# Designing a minibinder against a rice Bet v I/major latex protein domain

The site on this Bet v I/major latex protein domain-containing protein from Oryza mixes aromatic and aliphatic side chains with charged ones, spread over helices, strands and loops. A binder has to cover the greasy parts without stranding a charge or polar group. The starting design was a 71-residue minibinder with an N-terminal loop and three helices. All structures and outcomes here were computed, and none was measured.

Target sequence: MEYMRRFHRHEIGSNQCNSFIAKHVRAPLQNVWSLVRRFDQPQIYKPFVRKCVMRGNVETGSVREIIVQSGLPATRSIERLEFLDDNEYILRGKFIGGDHMLKVIDGQPGTVVIESFVVDIPEENTKEDICYFVENLLRCNLRTLADVSEESLASPC

Starting binder: MDFDEIILDVEKYLLDIFAKMDKDDKKELLKLFDKFLEEIDKNKDYKESLDKVIEEIRKIIEEFLREERRR

In silico complex, binder last:
Amino acid sequence: MEYMRRFHRHEIGSNQCNSFIAKHVRAPLQNVWSLVRRFDQPQIYKPFVRKCVMRGNVETGSVREIIVQSGLPATRSIERLEFLDDNEYILRGKFIGGDHMLKVIDGQPGTVVIESFVVDIPEENTKEDICYFVENLLRCNLRTLADVSEESLASPC
Amino acid sequence: MDFDEIILDVEKYLLDIFAKMDKDDKKELLKLFDKFLEEIDKNKDYKESLDKVIEEIRKIIEEFLREERRR
Repeated sequence: MEYMRRFHRHEIGSNQCNSFIAKHVRAPLQNVWSLVRRFDQPQIYKPFVRKCVMRGNVETGSVREIIVQSGLPATRSIERLEFLDDNEYILRGKFIGGDHMLKVIDGQPGTVVIESFVVDIPEENTKEDICYFVENLLRCNLRTLADVSEESLASPC
Repeated sequence: MDFDEIILDVEKYLLDIFAKMDKDDKKELLKLFDKFLEEIDKNKDYKESLDKVIEEIRKIIEEFLREERRR
């Protein structure tokens, strides 16, 4: 098993896209972090996620199963939370086949969400195309996060 | 359960599909993301825009898979 995975994966180049996206969110930090930290409910702000199944509490080492939106080939993803820090507002995972980190900071006013990633460039692909694709995916996620966070603040209680 | 670097998230799943597309399909898909982001900025009902993007992505994926089978 390990040989087949390493052989198949290592036929691609080792070049990497190392980049980040930042989004200013017009909502208090605690409101934004309360959504970002929900490893068990990514569908709250990730538009391509239909459903998430996770047993137990959200904590480092938690494992979730992702079911993507209908209309895409039926596929499940199994994902592990690598690091969660509620004091520094950091979430890390292996989202894009490499290092992936979300950091939430005070924006004065509002909140800034920073999402960084490192991803390998597949063979016969350009760094430009891969970076642009991943950056746009993350922009969609963060834009939706901002909308949900700001809508929750604006909602009549 | 296997927790090593073959654990995929949604973004990795979509990236793997994108990476296998030819140059023209990649350009078309990137244009769809640009269109989606523009519609979110102009339209407060982004769920409808998301459904449209998903449907167009599905069409591209289906065509890609059909072409793979001909090989």

## 1. Positions 7, 14, 15 and 26

The first variant changed binder isoleucine 7 to glutamine, leucine 14 to tyrosine, leucine 15 to isoleucine and lysine 26 to tyrosine. Ile7, in the loop, only grazed the target. Both helix 1 leucines lay against target Phe133, and Lys26 in helix 2 hydrogen-bonded to target Asn125.

With these substitutions, the binder was predicted to bind less avidly than the starting design, which remained the running best. No reliable binding mode emerged. A hydroxyl at position 14 may have suited its oily surroundings poorly.

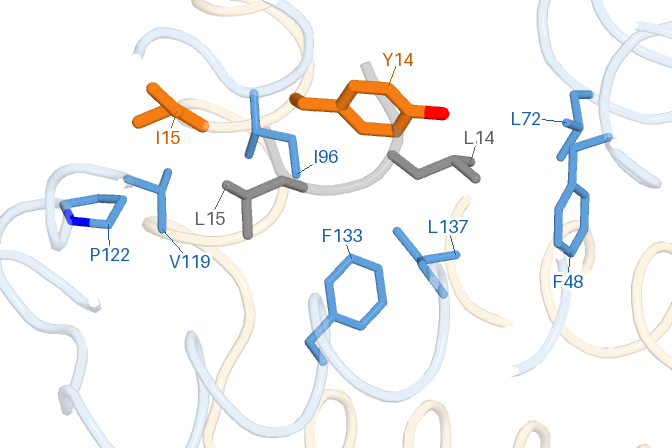
Leucine 15 to isoleucine and leucine 14 to tyrosine, overlaid on the earlier pose near target Phe48, Phe133 and Leu137, with old side chains gray, new ones orange and target residues blue. Here and below, any dashes link polar atoms that lie close in one sampled model; some don't hold up in repeat predictions, and the text doesn't count them.

## 2. Positions 26, 30, 41 and 54

This variant changed binder lysine 26 to asparagine, leucine 30 to glutamine, aspartate 41 to leucine and isoleucine 54 to methionine. Lys26 bonded to target Asn125, Leu30 covered target Tyr132 and Phe133, Asp41 paired with target Arg143, and Ile54 met target Phe48 and Gln69.

For predicted binding, the set was detrimental and was dropped. The binder's placement became uncertain, plausibly because it gave up a salt bridge and put an amide against aromatic rings.

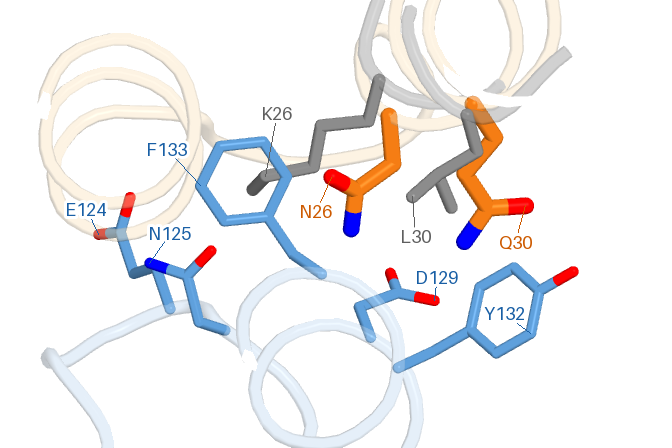
Leucine 30 to glutamine and lysine 26 to asparagine, overlaid on the earlier pose beside target Asn125, Tyr132 and Phe133.

## 3. Positions 3, 13, 34 and 37

The substitutions were binder phenylalanine 3 to glutamine, tyrosine 13 to phenylalanine, aspartate 34 to glutamate and leucine 37 to glutamate. The old residues touched target Val63, Thr75, Tyr132 (by a hydrogen bond) and Cys140, respectively.

When these were applied, contact with the target was expected to strengthen, and the variant became the running best. Glu37 formed a salt bridge with target Arg143, and Phe13 added target Val68. Gln3 had no lasting contact, and Glu34 only brushed target Tyr132. The charge pair and extra nonpolar contact were likely contributors, though neither was isolated.

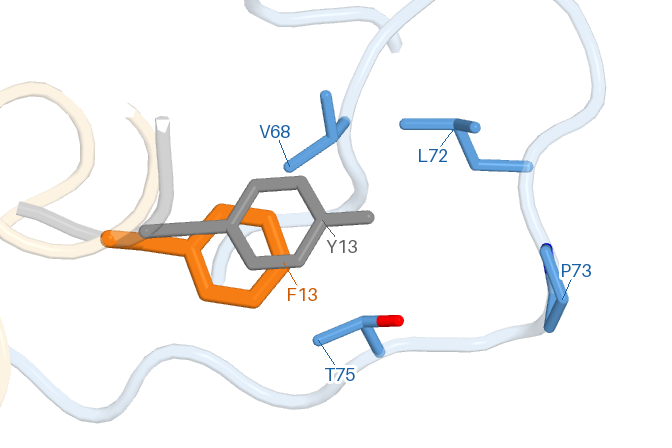
Tyrosine 13 to phenylalanine, with target Val68, Leu72, Pro73 and Thr75.

## 4. Positions 26, 33, 36 and 54

Here binder lysine 26 went to arginine, phenylalanine 33 to leucine, phenylalanine 36 to lysine and isoleucine 54 to valine. Lys26 still bonded to target Asn125. Both helix 2 phenylalanines touched target Cys140, with Phe33 also reaching target Phe133 and Asn136. Ile54 rested on target Pro47 and Phe48.

The predicted effect on affinity was strongly detrimental, and the running best stood. No dependable complex was found. Removing both rings probably stripped much of the nonpolar face from helix 2.

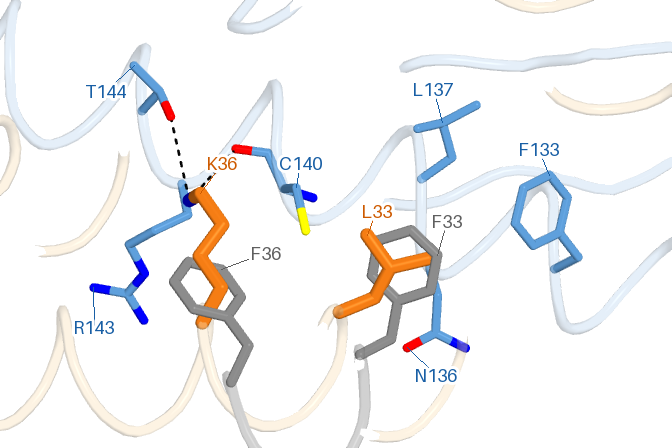
Phenylalanine 33 to leucine and phenylalanine 36 to lysine, near target Phe133, Cys140 and Arg143.

## 5. Positions 9, 46 and 50

This variant changed binder aspartate 9 to phenylalanine, tyrosine 46 to leucine and leucine 50 to glutamate. Asp9 touched target Phe95 and hydrogen-bonded to target His100, but sat near the like-charged target Glu79. In helix 3, Tyr46 bonded to target Asp147 and Leu50 skimmed target Thr144.

With these changes, the modelled binder bound less avidly, and the variant was set aside. Its position was unresolved, so contacts could not show which substitution was responsible.

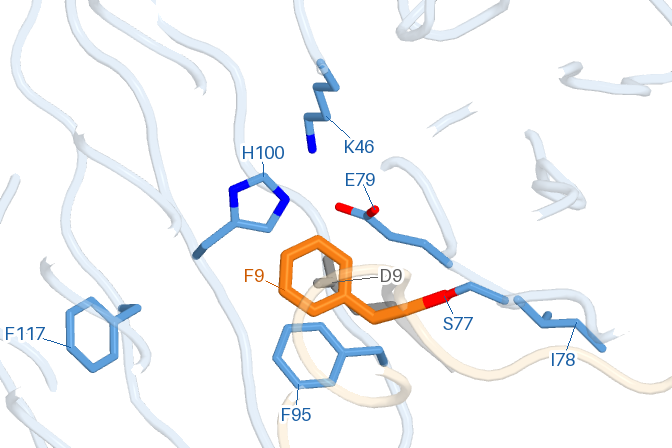
Aspartate 9 to phenylalanine, with target Glu79, Phe95 and His100.

## 6. Positions 18, 19, 30 and 58

Binder phenylalanine 18 went to valine, alanine 19 to serine, leucine 30 to proline and arginine 58 to lysine. Phe18 and Leu30 shared target Phe133, Ala19 sat against target Pro122, and Arg58 touched target Ser70.

For computed binding, the combination was highly detrimental and was discarded. It yielded no trustworthy pose. Proline lacks a backbone NH and may have distorted helix 2, while valine would cover less surface than phenylalanine.

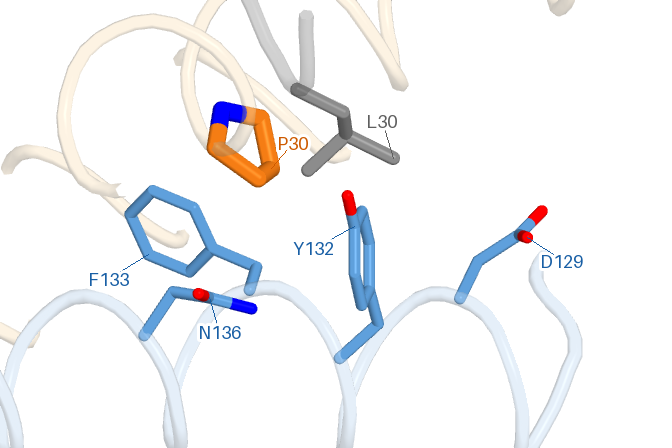
Leucine 30 to proline, beside target Asp129, Tyr132, Phe133 and Asn136.

## 7. Positions 9 and 29

This variant paired binder aspartate 9 to phenylalanine with leucine 29 to isoleucine. Asp9 still lay by target Glu79, Phe95 and His100, and Leu29 touched target Phe133.

With the pair applied, predicted binding strengthened greatly, giving a new running best. Phe9 lay against the same target residues without the charge repulsion, and Ile29 kept its contact. Replacing the acid with a ring was the likelier cause, although it was not tested alone. This suggested that the loss in variant 5 came from position 46 or 50.

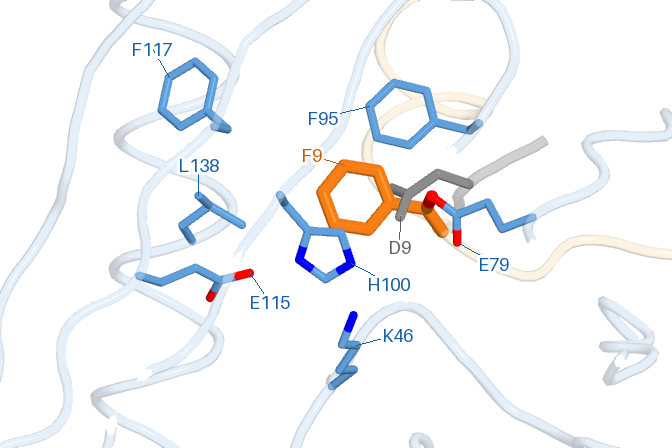
Aspartate 9 to phenylalanine, among target Lys46, Glu79, Phe95 and His100.

## 8. Positions 3, 11 and 56

Binder glutamine 3 went to phenylalanine, glutamate 11 to aspartate and glutamate 56 to aspartate. Gln3 and Glu56 had little or no target contact. Glu11, in helix 1, formed a salt bridge with target Lys46, hydrogen-bonded to target Asn141 and touched target Leu137 and Leu138.

The expected effect on affinity was detrimental, so the running best was retained. The pose shifted, and Phe3 and Asp56 stayed clear of the target. Asp11 kept its polar bonds but lost target Leu138 and approached target Glu115. The shorter acid may have fitted less comfortably.

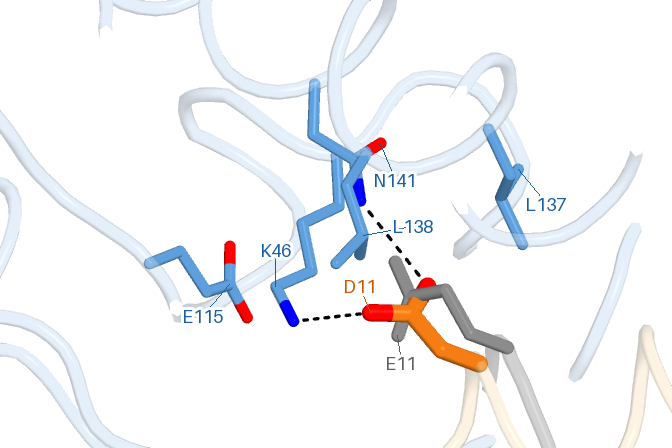
Glutamate 11 to aspartate, with target Lys46, Glu115, Leu138 and Asn141.

## 9. Positions 6, 13, 30 and 33

The substitutions were binder isoleucine 6 to arginine, phenylalanine 13 to leucine, leucine 30 to tryptophan and phenylalanine 33 to glutamate. Ile6 paired backbone to backbone with target Ser77, and Phe13 touched target Val68 and Thr75. Leu30 and Phe33 both covered target Tyr132 and Phe133.

With this set, the binder was predicted to bind far less avidly, and it was not kept. No convincing arrangement emerged. A carboxylate against the target's aromatic patch was probably costly, and tryptophan may have crowded it.

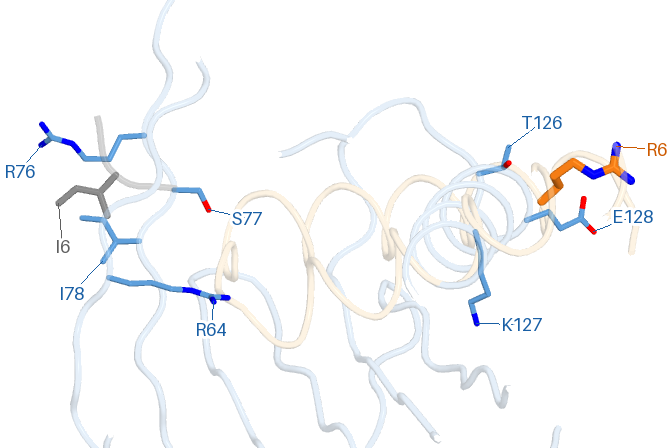
Isoleucine 6 to arginine, overlaid on the earlier pose near target Arg64, Arg76 and Ser77.

## 10. Positions 8, 12 and 53

Binder leucine 8 went to tyrosine, lysine 12 to glutamine and valine 53 to leucine. Leu8 touched target Arg64, Ile78 and Glu79 and made a backbone bond with target Ser77. Lys12 met target Phe95, while Val53 had no persistent contact.

For predicted binding, the changes were beneficial, and the variant became the running best. In a shifted pose, Tyr8 lay along target Lys94, Phe95 and Ile96, Gln12 hydrogen-bonded to the backbone of target Ile96, and Leu53 grazed target Cys140. A closer fit along that target segment may have explained the gain.

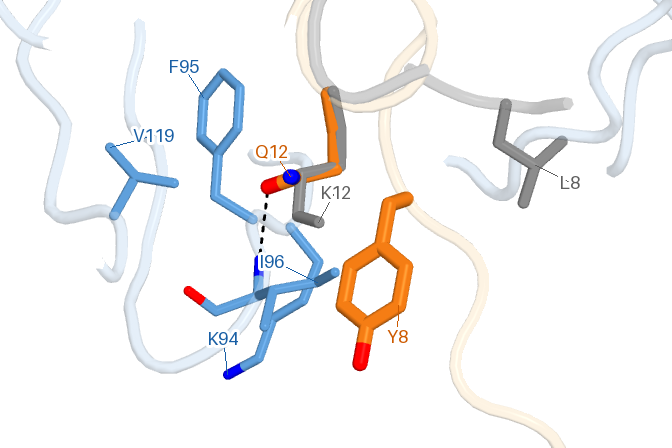
Leucine 8 to tyrosine and lysine 12 to glutamine, near target Lys94, Phe95 and Ile96, with the earlier binder overlaid on the variant's pose.

## 11. Positions 9, 46, 50 and 62

This variant changed binder phenylalanine 9 to histidine, tyrosine 46 to phenylalanine, leucine 50 to phenylalanine and glutamate 62 to proline. Phe9 touched target Gly93 and His100, and Tyr46 hydrogen-bonded to target Thr144. Leu50 met target Pro47, and Glu62 met target Gly71 and Leu72.

When these were applied, computed binding weakened sharply, and the running best held. His9 gained a hydrogen bond to target His100 and Phe50 added target Phe48, but Phe46 lost the bonds to target Thr144 and Pro62 lost contact. The missing hydroxyl and a proline within helix 3 may have outweighed the additions.

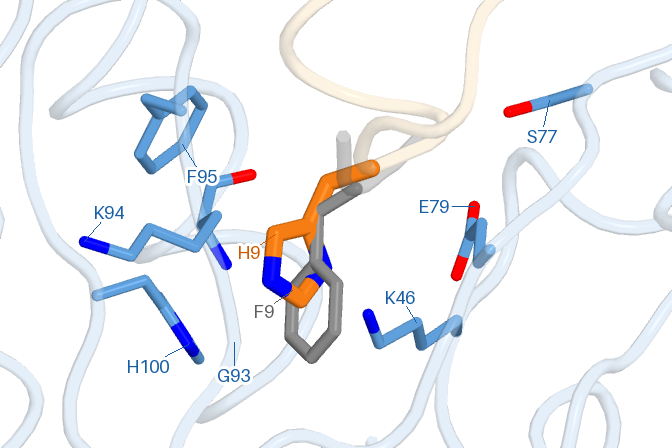
Phenylalanine 9 to histidine, with target Gly93, Lys94, Phe95 and His100.

## 12. Positions 11, 12, 15 and 33

Binder glutamate 11 went to arginine, glutamine 12 to alanine, leucine 15 to phenylalanine and phenylalanine 33 to glutamate. Glu11 paired with target Lys46, and Gln12 bonded to the backbone of target Ile96. Leu15 and Phe33 both contacted target Phe133.

The modelled effect on affinity was severely detrimental, and the variant was dropped. It could not be placed reliably. Arginine would be expected to repel target Lys46, and Glu33 again brought charge to a nonpolar surface.

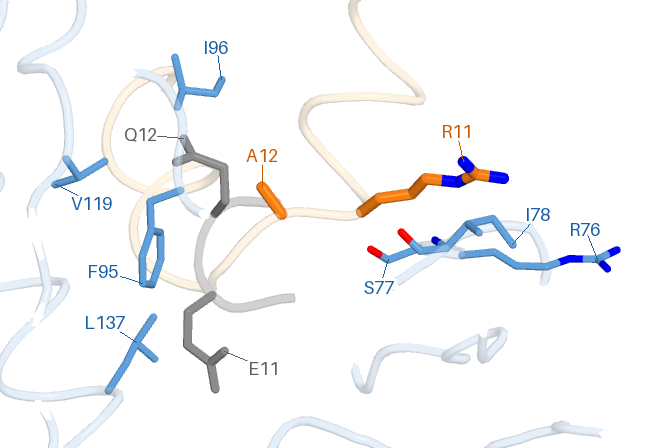
Glutamate 11 to arginine and glutamine 12 to alanine, overlaid on the earlier pose near target Phe95, Ile96 and Leu137.

## 13. Positions 8 and 53

The substitutions were binder tyrosine 8 to methionine and leucine 53 to serine. Tyr8 lay along target Lys94 to Ile96, and Leu53 lightly touched target Cys140.

With both, the binder was expected to bind much less avidly, so neither was kept. The pose moved: Met8 met target Arg50, Lys51 and Val68, Ser53 made no lasting contact, and binder Phe9 left target Gly93, Lys94 and His100. Serine may have loosened the binder's helical packing, or the ring at 8 may have helped seat the loop.

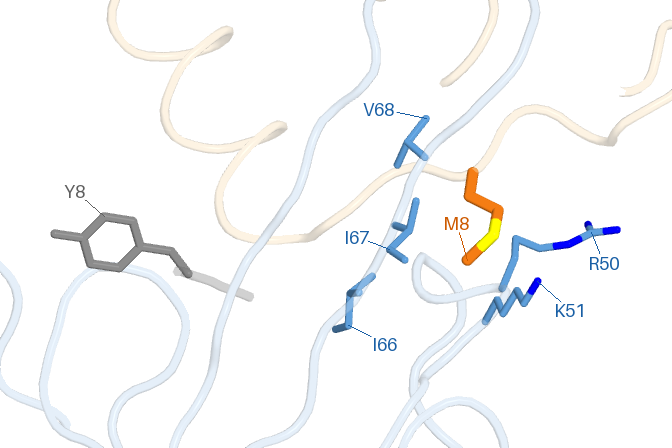
Tyrosine 8 to methionine, near target Arg50, Lys51 and Val68, with the earlier binder overlaid on the variant's pose.

## 14. Positions 19 and 38

Binder alanine 19 went to lysine and glutamate 38 to lysine. Ala19 touched target Pro122, and its backbone bonded to target Asn125. Glu38 did not engage the target.

For predicted binding, the pair was detrimental and was left behind. Lys19 kept the same contacts and Lys38 made none, so the contacts did not explain the decline.

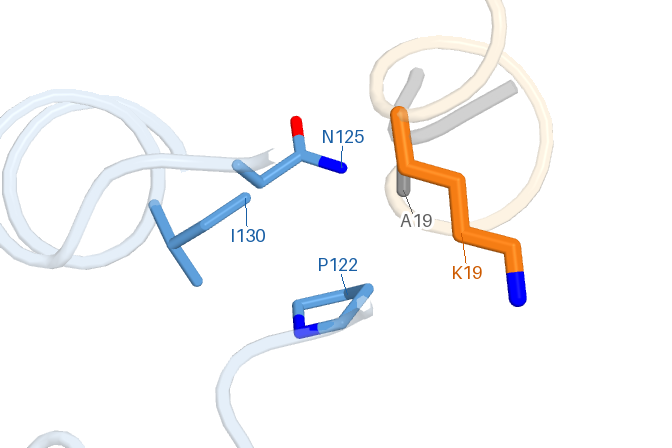
Alanine 19 to lysine, with target Pro122, Asn125 and Ile130.

## 15. Positions 26, 29, 30 and 65

This variant changed binder lysine 26 to glutamate, isoleucine 29 to valine, leucine 30 to methionine and leucine 65 to phenylalanine. Lys26 bonded to target Asn125, Ile29 and Leu30 covered target Phe133, and Leu65 touched target Leu72.

When these were applied, binding was predicted to weaken greatly, leaving the running best unchanged. The docking position was uncertain. Glu26 may have been repelled by target Glu124 and Asp129, and valine would offer less nonpolar surface.

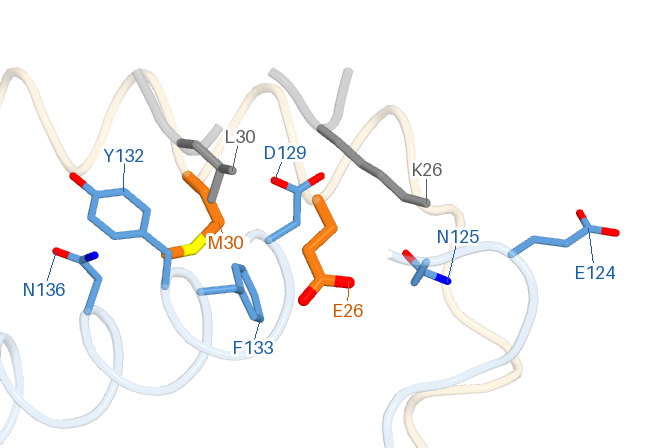
Leucine 30 to methionine and lysine 26 to glutamate, overlaid on the earlier pose near target Glu124, Asn125, Asp129 and Phe133.

## 16. Positions 10, 36, 40 and 54

Binder valine 10 went to serine, phenylalanine 36 to tyrosine, isoleucine 40 to alanine and isoleucine 54 to lysine. Val10 touched target Ile66, and its backbone bonded to target Glu79. Phe36 met target Cys140, Ile40 brushed target Arg143, and Ile54 rested on target Pro47 and Phe48.

The computed effect on affinity was beneficial, and all four were carried forward. Ser10 hydrogen-bonded to target Ser77, while Tyr36 and Ala40 lay against target Arg143. Lys54 kept the old contacts and bonded to the backbone of target Pro47. The pose shifted, taking binder Tyr8 to target Arg50, Val68 and Gln69. Adding hydrogen bonds while retaining nonpolar contact may have helped, though no substitution could be credited alone.

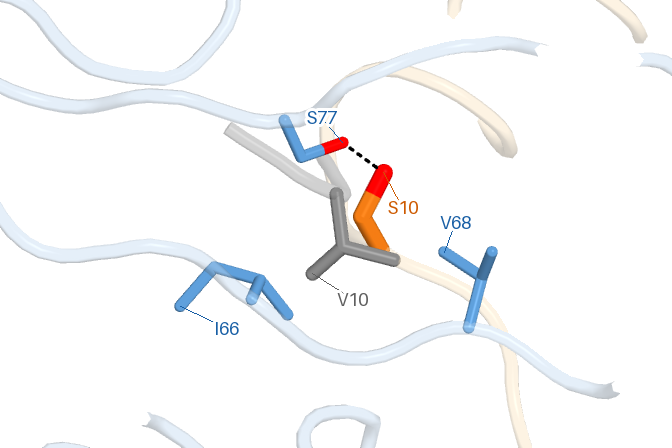
Valine 10 to serine, near target Ile66, Val68 and Ser77, with the earlier binder overlaid on the variant's pose.

## What the predictions favored

Variant 16 was the best overall, combining the substitutions of variants 3, 7, 10 and 16. Its interface was modelled with confidence, and its predicted binding was far better than the starting design's.

Final binder: MDQDEIIYFSEQFLLDIFAKMDKDDKKEILKLFEKYEEEADKNKDYKESLDKLKEEIRKIIEEFLREERRR

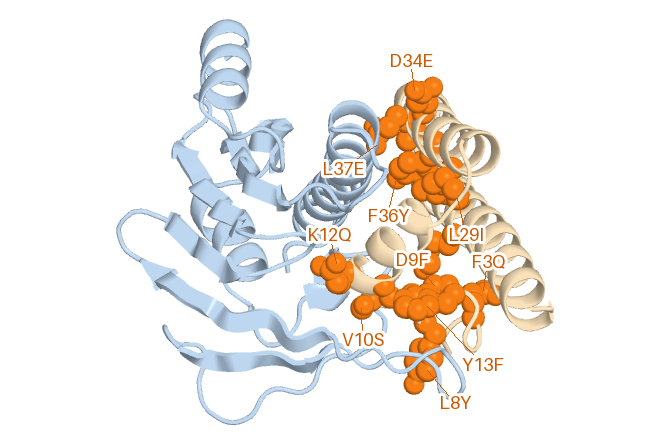
The whole final complex, with the target pale blue, the binder pale orange and side chains that differ from the start as orange spheres.

The predictions favored a nonpolar core: binder Leu15, Phe18, Ile29, Leu30 and Phe33 around target Phe133, and binder Leu14, Leu53 and Ile57 against target Phe48. Around it they favored matched polar groups, with binder Glu11 at target Lys46 and Asn141, binder Glu37 and Asp41 at target Arg143, and binder Lys26 at target Asn125. Binder Ser10, Gln12 and Lys54 supplied further hydrogen bonds. Aromatic residues were favored at binder positions 8, 9, 13, 36 and 46, although the loop's partners changed between poses.

The predictions disfavored variants that put charged or polar side chains in the core, shortened or reversed the acid at binder position 11, or introduced proline into a helix. Every variant replacing binder Lys26, Leu30, Phe33 or Tyr46 also fared worse. Because substitutions always came in groups, these preferences remained inferences.